# Substitutions in a minibinder against 3-oxoacyl-[acyl-carrier-protein] reductase

The site on 3-oxoacyl-[acyl-carrier-protein] reductase poses a mixed chemical problem. A strand presents backbone groups that need hydrogen-bond partners, while nearby helices and loops present both greasy and charged side chains. A binder has to suit all of these with a single fold.

The target sequence is: MIKERYGRIINIASVVAVSGNPGQANYCASKAGLIGMTKSLAAEVASRRITINAVAPGFIKSNMTDKLNEGQKEAIMQKIPLKTFGEPEDIANIVAFLASNKASYITGQTIHVNGGMLMV

The starting minibinder, 86 residues long, is: GSSKELYLDIVIIVYLDDKKLLEKIEKRLKKLVKSFPPKRKIEIELDKENGKLEIKRYVYEEDIEDVDDEDIKKLLREILKVELEN

Folding the sequences together gives this model.
Amino acid sequence: MIKERYGRIINIASVVAVSGNPGQANYCASKAGLIGMTKSLAAEVASRRITINAVAPGFIKSNMTDKLNEGQKEAIMQKIPLKTFGEPEDIANIVAFLASNKASYITGQTIHVNGGMLMV
Amino acid sequence: GSSKELYLDIVIIVYLDDKKLLEKIEKRLKKLVKSFPPKRKIEIELDKENGKLEIKRYVYEEDIEDVDDEDIKKLLREILKVELEN
Repeated sequence: MIKERYGRIINIASVVAVSGNPGQANYCASKAGLIGMTKSLAAEVASRRITINAVAPGFIKSNMTDKLNEGQKEAIMQKIPLKTFGEPEDIANIVAFLASNKASYITGQTIHVNGGMLMV
Repeated sequence: GSSKELYLDIVIIVYLDDKKLLEKIEKRLKKLVKSFPPKRKIEIELDKENGKLEIKRYVYEEDIEDVDDEDIKKLLREILKVELEN
């Protein structure tokens, strides 16, 4: 007897900040591999009720961002349309949604949680 | 050498309603990680009660800009391989 599986795979890129001046190219490069794997693997299991998605955080408050001085923080926030760092809860909320049964039609996607710093 | 900072850079969370399958996946991933280069730090934690397997990769600060994701790719493919076998 075979039952349909229910599953969620959520790949989360860390908020690992490259020292104070991340650059768009470096941010994209650090996420590109995870995005590609997410797409490829999601296609492989699309028929099995397993969704595979990625979350790509921007600058989220962390021990790493606490190490930045006020000038570095201001320079980063000027690059963010929402003019603030994200909170850990901003990531947790998306993960919870993607894991829920309300997200059953979302697979192979990357959710960029970055205050508009990068729009793809 | 000297002590270096590790940064959490990728988390994989697997939710499945089959606890035995998650245990099998956990064991296979722990075995696979032993074959990785020593500079990779990968933690694997099974929460059987919540049907959750969590894999955390840490990267040394000095490697952040040039680390590849071949280890992550292998882990994700192994998760799916074990799922398909069962």

All structures and effects on binding described here come from computational prediction, not from laboratory measurement.

In the starting model, the binder's first strand pairs with the target backbone at Arg8, Ile10, Ile12 and Ser14. Its third helix lies against target Met37, Leu41 and Val45. Each variant makes one substitution in the binder and is compared with the best design so far, on which it is built.

## Variant 1: Val11Ile

Binder Val11, in the first strand, pairs backbone to backbone with target Ile12 and also rests against it. Does Val11Ile leave binding intact?

Result: No, it is predicted to impair binding, and Val11 stays. The variant has no reliable placement on the target. Both side chains suit a strand, so the extra carbon may simply crowd a close fit.

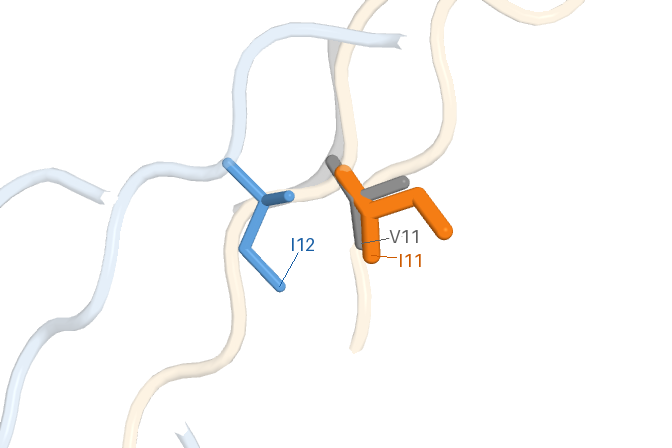
Val11Ile beside target Ile12, with the old side chain in gray, the new one in orange and target residues in blue. Here and below, any dashes link polar atoms that lie close in one sampled model; only those that persist from model to model count as bonds in the text.

## Variant 2: Leu8Ile

Earlier in that strand, binder Leu8 makes a backbone hydrogen bond to target Ser14. Is Leu8Ile likely to harm binding?

Result: Yes, the prediction is that it does, so Leu8 is kept. The binder's position becomes uncertain. A backbone bond does not explain a preference between isomers, though branching nearer the backbone might disturb local packing.

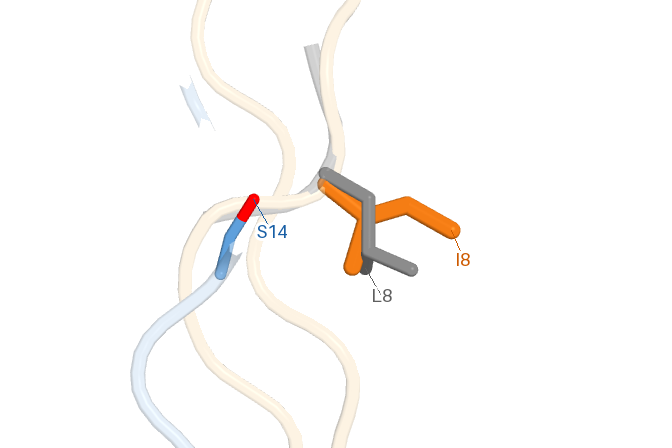
Leu8Ile with target Ser14.

## Variant 3: Tyr15Thr

Binder Tyr15, also in the first strand, pairs with the backbone of target Arg8 and lies against Arg8, Ile10 and Ala99. How does Tyr15Thr compare with the best design so far?

Result: It is predicted to underperform, and the starting design stands. No dependable arrangement of the complex emerges. Threonine can offer the same backbone bond, but it is probably too short to cover the surface that the ring reaches.

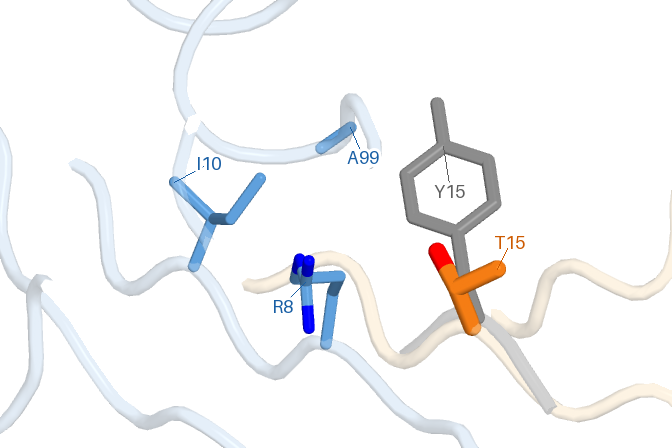
Tyr15Thr with target Arg8, Ile10 and Ala99.

## Variant 4: Leu80Val

In the third helix, binder Leu80 sits against target Leu41, Val45 and Ile52. Would the Leu80Val variant lose its grip?

Result: No, its predicted grip tightens greatly, and it becomes the best design so far. Val80 still touches target Leu41 and Val45 but no longer reaches Ile52. Binder Asp69 gains a salt bridge to target Lys31, binder Lys73 meets target Gly33, and binder Leu84 adds a backbone hydrogen bond to target Arg48. Binder Leu76 loses touch with target Asn11 and Leu41. The smaller side chain may let the whole helix settle into a better position.

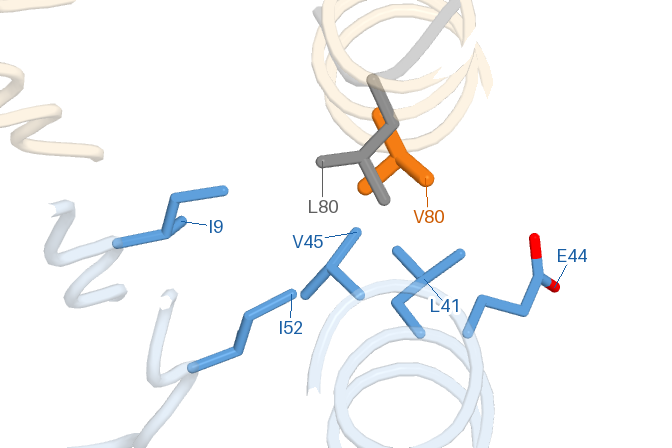
Leu80Val among target Ile9, Leu41, Glu44, Val45 and Ile52.

## Variant 5: Lys73Ala

Binder Lys73, in the third helix, now lies along target Gly33, Leu34 and Met37. Is Lys73Ala better, worse or the same for binding?

Result: Far worse, by prediction, so Lys73 stays. The binder cannot be placed with confidence. Lysine has a long hydrocarbon stem beneath its charge, and alanine probably leaves this nonpolar patch uncovered.

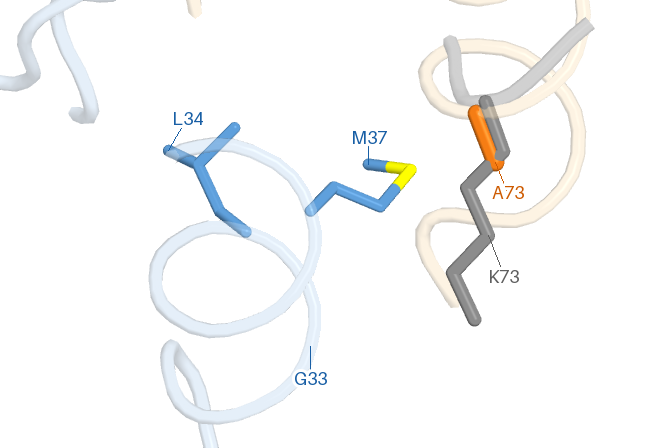
Lys73Ala with target Gly33, Leu34 and Met37.

## Variant 6: Val14Gln

Binder Val14, in the first strand, touches target Ile9. Does Val14Gln improve recognition of the target?

Result: No, predicted recognition worsens sharply, and Val14 is retained. The model finds no convincing bound arrangement. Glutamine likely puts a water-loving amide against a hydrocarbon surface, and it also favors strands less than valine does.

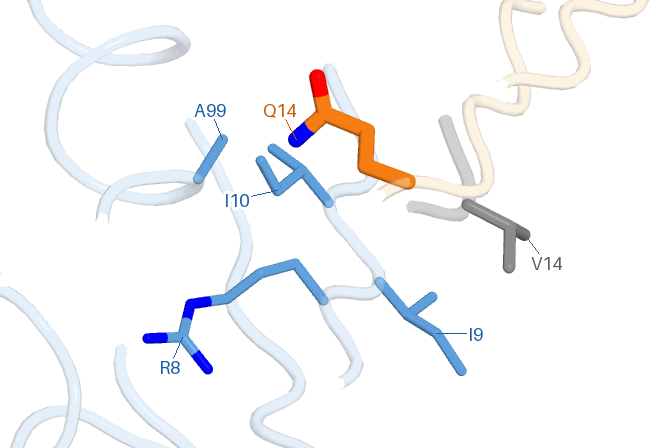
Val14Gln with target Arg8, Ile9, Ile10 and Ala99.

## Variant 7: Glu83Tyr

Near the end of the third helix, binder Glu83 touches target Ile50 and makes a backbone hydrogen bond to target Arg48. Does Glu83Tyr leave binding intact?

Result: Yes, predicted binding is essentially untouched, and the substitution is not carried forward. Tyr83 rests against target Arg5, Arg48 and Ile50 and hydrogen-bonds to the Arg48 backbone. Binder Asp18 and Arg77 gain salt bridges to target Arg5 and Glu44, respectively, and binder Ile79 meets target Ile9. Binder Leu84 loses its bond to target Arg48. The added contacts bring no clear net benefit, perhaps because accommodating the ring has a cost.

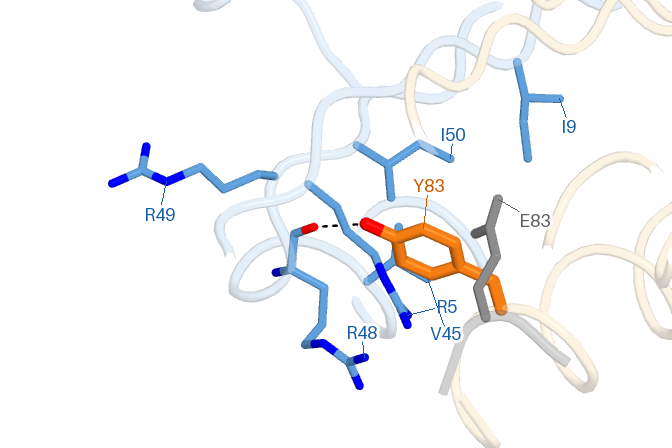
Glu83Tyr with target Arg5, Ile9, Val45, Arg48 and Ile50.

## Variant 8: Lys73Val

This variant puts a branched, nonpolar residue where binder Lys73 covers target Gly33, Leu34 and Met37. Is Lys73Val likely to be harmful?

Result: Yes, it is predicted to be very harmful, and lysine remains. As with alanine, the binder's placement is unresolved. Both replacements are short and uncharged, so reach may be what matters, although a role for the charge cannot be excluded.

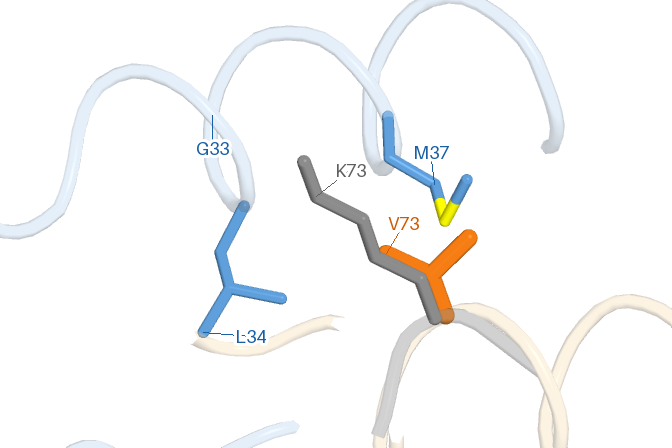
Lys73Val with target Gly33, Leu34 and Met37.

## Variant 9: Leu16Lys

Binder Leu16, in the first strand, leans on target Ile50. How does Leu16Lys measure up to the best design so far?

Result: It is expected to underperform by a wide margin and is set aside. The modelled complex is too uncertain to show new contacts. Bringing a charge against isoleucine plausibly costs hydration without supplying a partner in return.

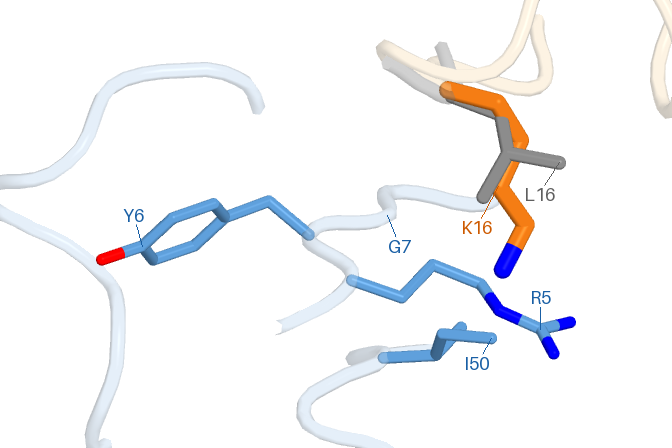
Leu16Lys with target Arg5, Tyr6, Gly7 and Ile50.

## Variant 10: Asp69Leu

In the loop before the third helix, binder Asp69 forms a salt bridge with target Lys31 and touches target Leu34. Would Asp69Leu loosen the binder's grip?

Result: Yes, the computed grip loosens greatly, so Asp69 stays. The binder docks differently, with Leu69 against target Ala96, Ala99 and Ser100. Exchanging a charge for a greasy side chain may remove an interaction that helps to orient the helix.

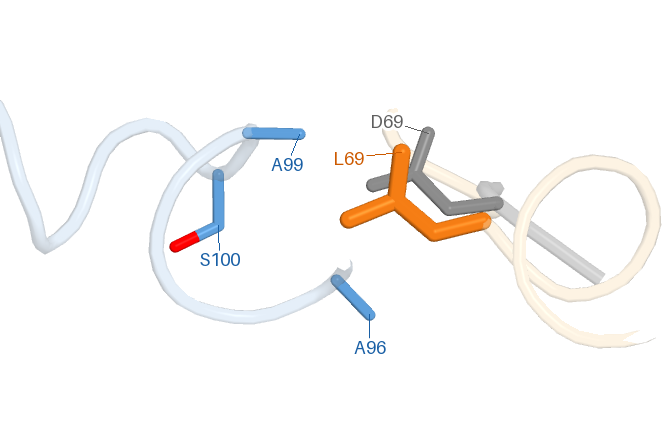
Asp69Leu with target Ala96, Ala99 and Ser100.

## Variant 11: Leu16Pro

Proline now replaces binder Leu16, the strand residue that contacts target Ile50. Is Leu16Pro better, worse or the same for binding?

Result: Far worse in the prediction, and Leu16 is kept. The binder takes up a different position, in which Pro16 has no consistent target contact. Proline lacks a backbone amide hydrogen and tends to disrupt strands. Together with the lysine variant, this suggests a need for a nonpolar residue that suits a strand.

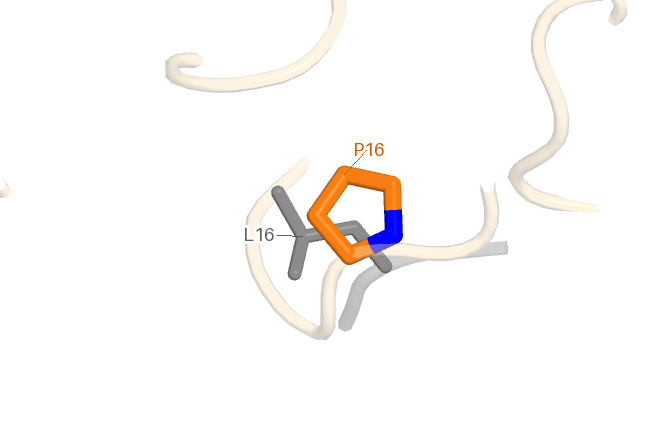
Leu16Pro, with no target residue near enough to draw.

## Variant 12: Glu83Ile

Binder Glu83 still touches target Ile50 and makes its backbone hydrogen bond to target Arg48. Does Glu83Ile improve recognition?

Result: Yes, predicted recognition improves, making this the best design so far. Ile83 keeps both interactions, and binder Asp18 gains a salt bridge to target Arg5. The tyrosine variant gains that bridge too without improving, so the likelier explanation is that a compact hydrocarbon fits well against target Ile50.

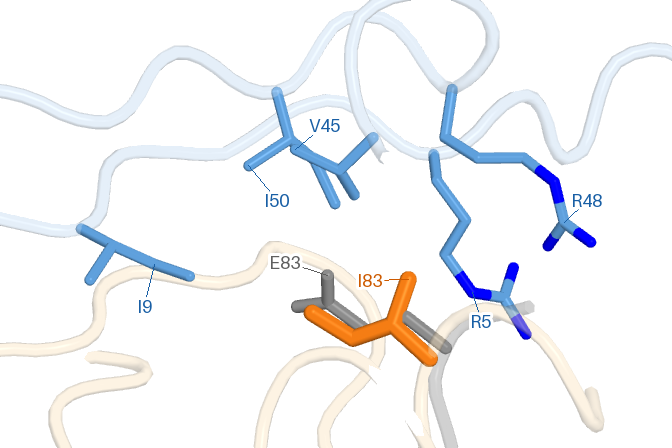
Glu83Ile with target Arg5, Ile9, Val45, Arg48 and Ile50.

## Variant 13: Asp9Glu

In the current model, binder Asp9 in the first strand only grazes target Ile12, Ala13 and Ser14. Does Asp9Glu leave binding intact?

Result: No, it impairs modelled binding and is dropped. Glu9 pairs with the backbone of target Ser14. Binder Leu6 touches target Val16, binder Tyr7 pairs with that residue's backbone, and binder Glu5 replaces Tyr7 against target Met64. Binder Arg57 moves away from the like charge of target Lys31, but binder Asp69 loses its salt bridge to that lysine. The longer side chain may shift the interface in a way that costs more than it gains.

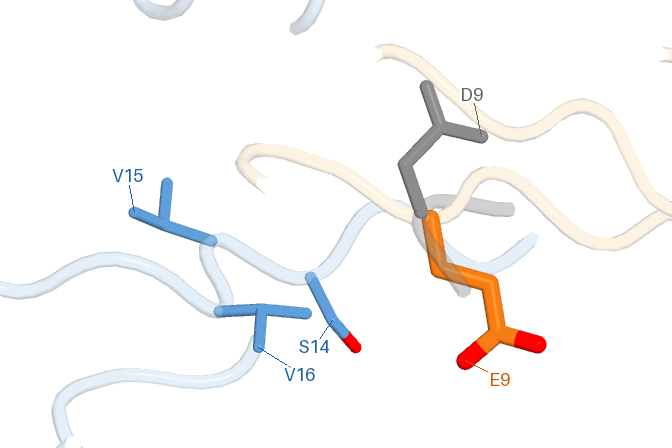
Asp9Glu with target Ser14, Val15 and Val16.

## Variant 14: Ile64Glu

Binder Ile64, in the second helix, rests on target Val16. Is Ile64Glu likely to harm binding?

Result: No, it is predicted to be neutral, and Ile64 stays. Glu64 touches target Ala17 instead, and binder Tyr7 gains contact with target Val18. The position may be exposed enough for the charge to remain in water.

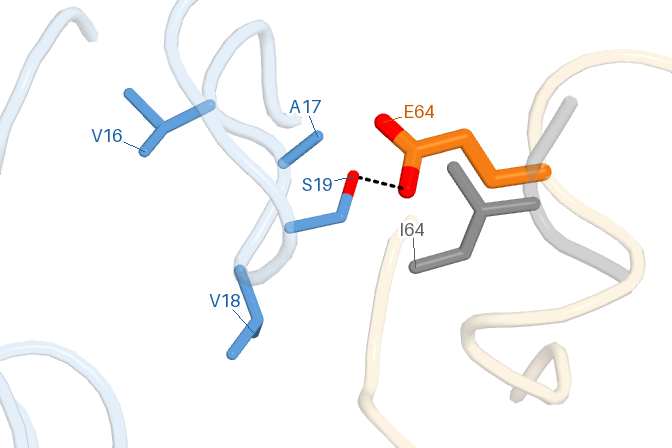
Ile64Glu with target Val16, Ala17, Val18 and Ser19.

## Variant 15: Ile10Asn

Binder Ile10, in the first strand, contacts target Ala13. How does Ile10Asn compare with the best design so far?

Result: It is predicted to outperform that design and takes its place. Binder Asn10 hydrogen-bonds to target Asn11, and binder Arg57 no longer sits close to the positive charge of target Lys31. A matched polar partner probably repays the lost nonpolar contact, and reduced repulsion may contribute.

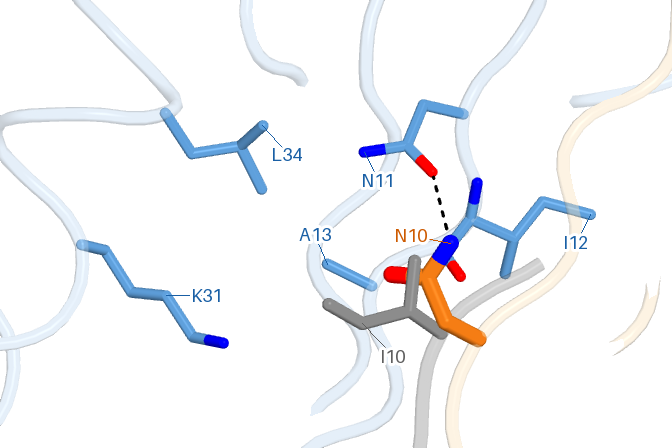
Ile10Asn with target Asn11, Ile12, Ala13, Lys31 and Leu34.

## Variant 16: Glu65Ile

Binder Glu65, in the second helix, lies against target Val18. Would the Glu65Ile variant lose its grip?

Result: No, its expected grip stays about the same, and Glu65 is retained. Ile65 makes no lasting target contact, while binder Ile64 reaches target Met64 and binder Leu84 reaches target Glu44. The lost contact seems either minor or offset by these gains.

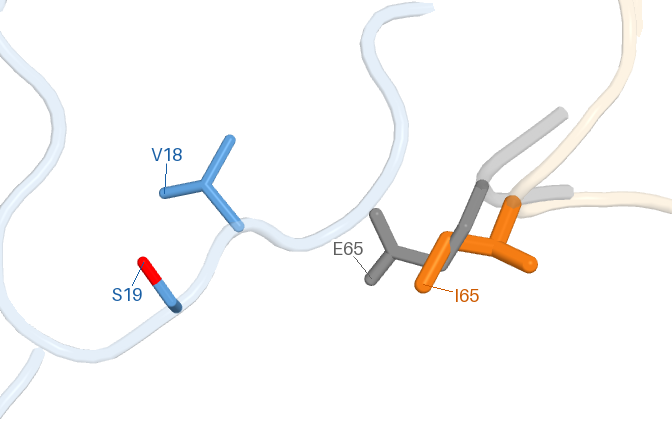
Glu65Ile with target Val18 and Ser19.

## What this target wants from a binder

The best design overall combines Leu80Val, Glu83Ile and Ile10Asn. It is predicted to bind far better than the start, with a confidently modelled interface.

Its sequence is: GSSKELYLDNVIIVYLDDKKLLEKIEKRLKKLVKSFPPKRKIEIELDKENGKLEIKRYVYEEDIEDVDDEDIKKLLREIVKVILEN

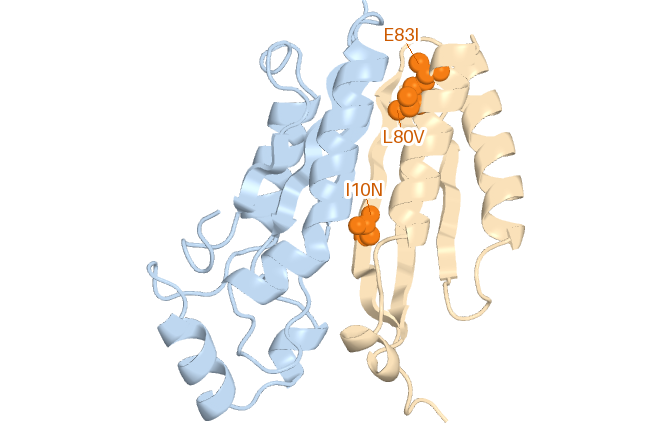
The whole final complex, with the target in pale blue, the binder in pale orange and side chains that differ from the start as orange spheres.

The predictions favor a binder strand that pairs with the target backbone from Arg8 to Ser14 and carries closely fitted side chains. Binder Val11, Val14 and Leu16 supply nonpolar contacts to target Ile12, Ile9 and Ile50, respectively. Binder Tyr15 lays a ring against target Arg8 and Ala99, and binder Asn10 offers a polar partner to target Asn11.

In and beside the binder's third helix, they favor acidic Asp69 near target Lys31, long Lys73 across target Leu34 and Met37, small Val80 against target Leu41, and aliphatic Ile83 against target Ile50. Binder positions 64 and 65 tolerate the substitutions tried.

The predictions argue most strongly against shortening binder Lys73, replacing Asp69 with leucine, or placing glutamine at position 14 and lysine or proline at position 16. They also disfavor trading the Tyr15 ring for threonine, and even the conservative strand substitutions Leu8Ile, Asp9Glu and Val11Ile.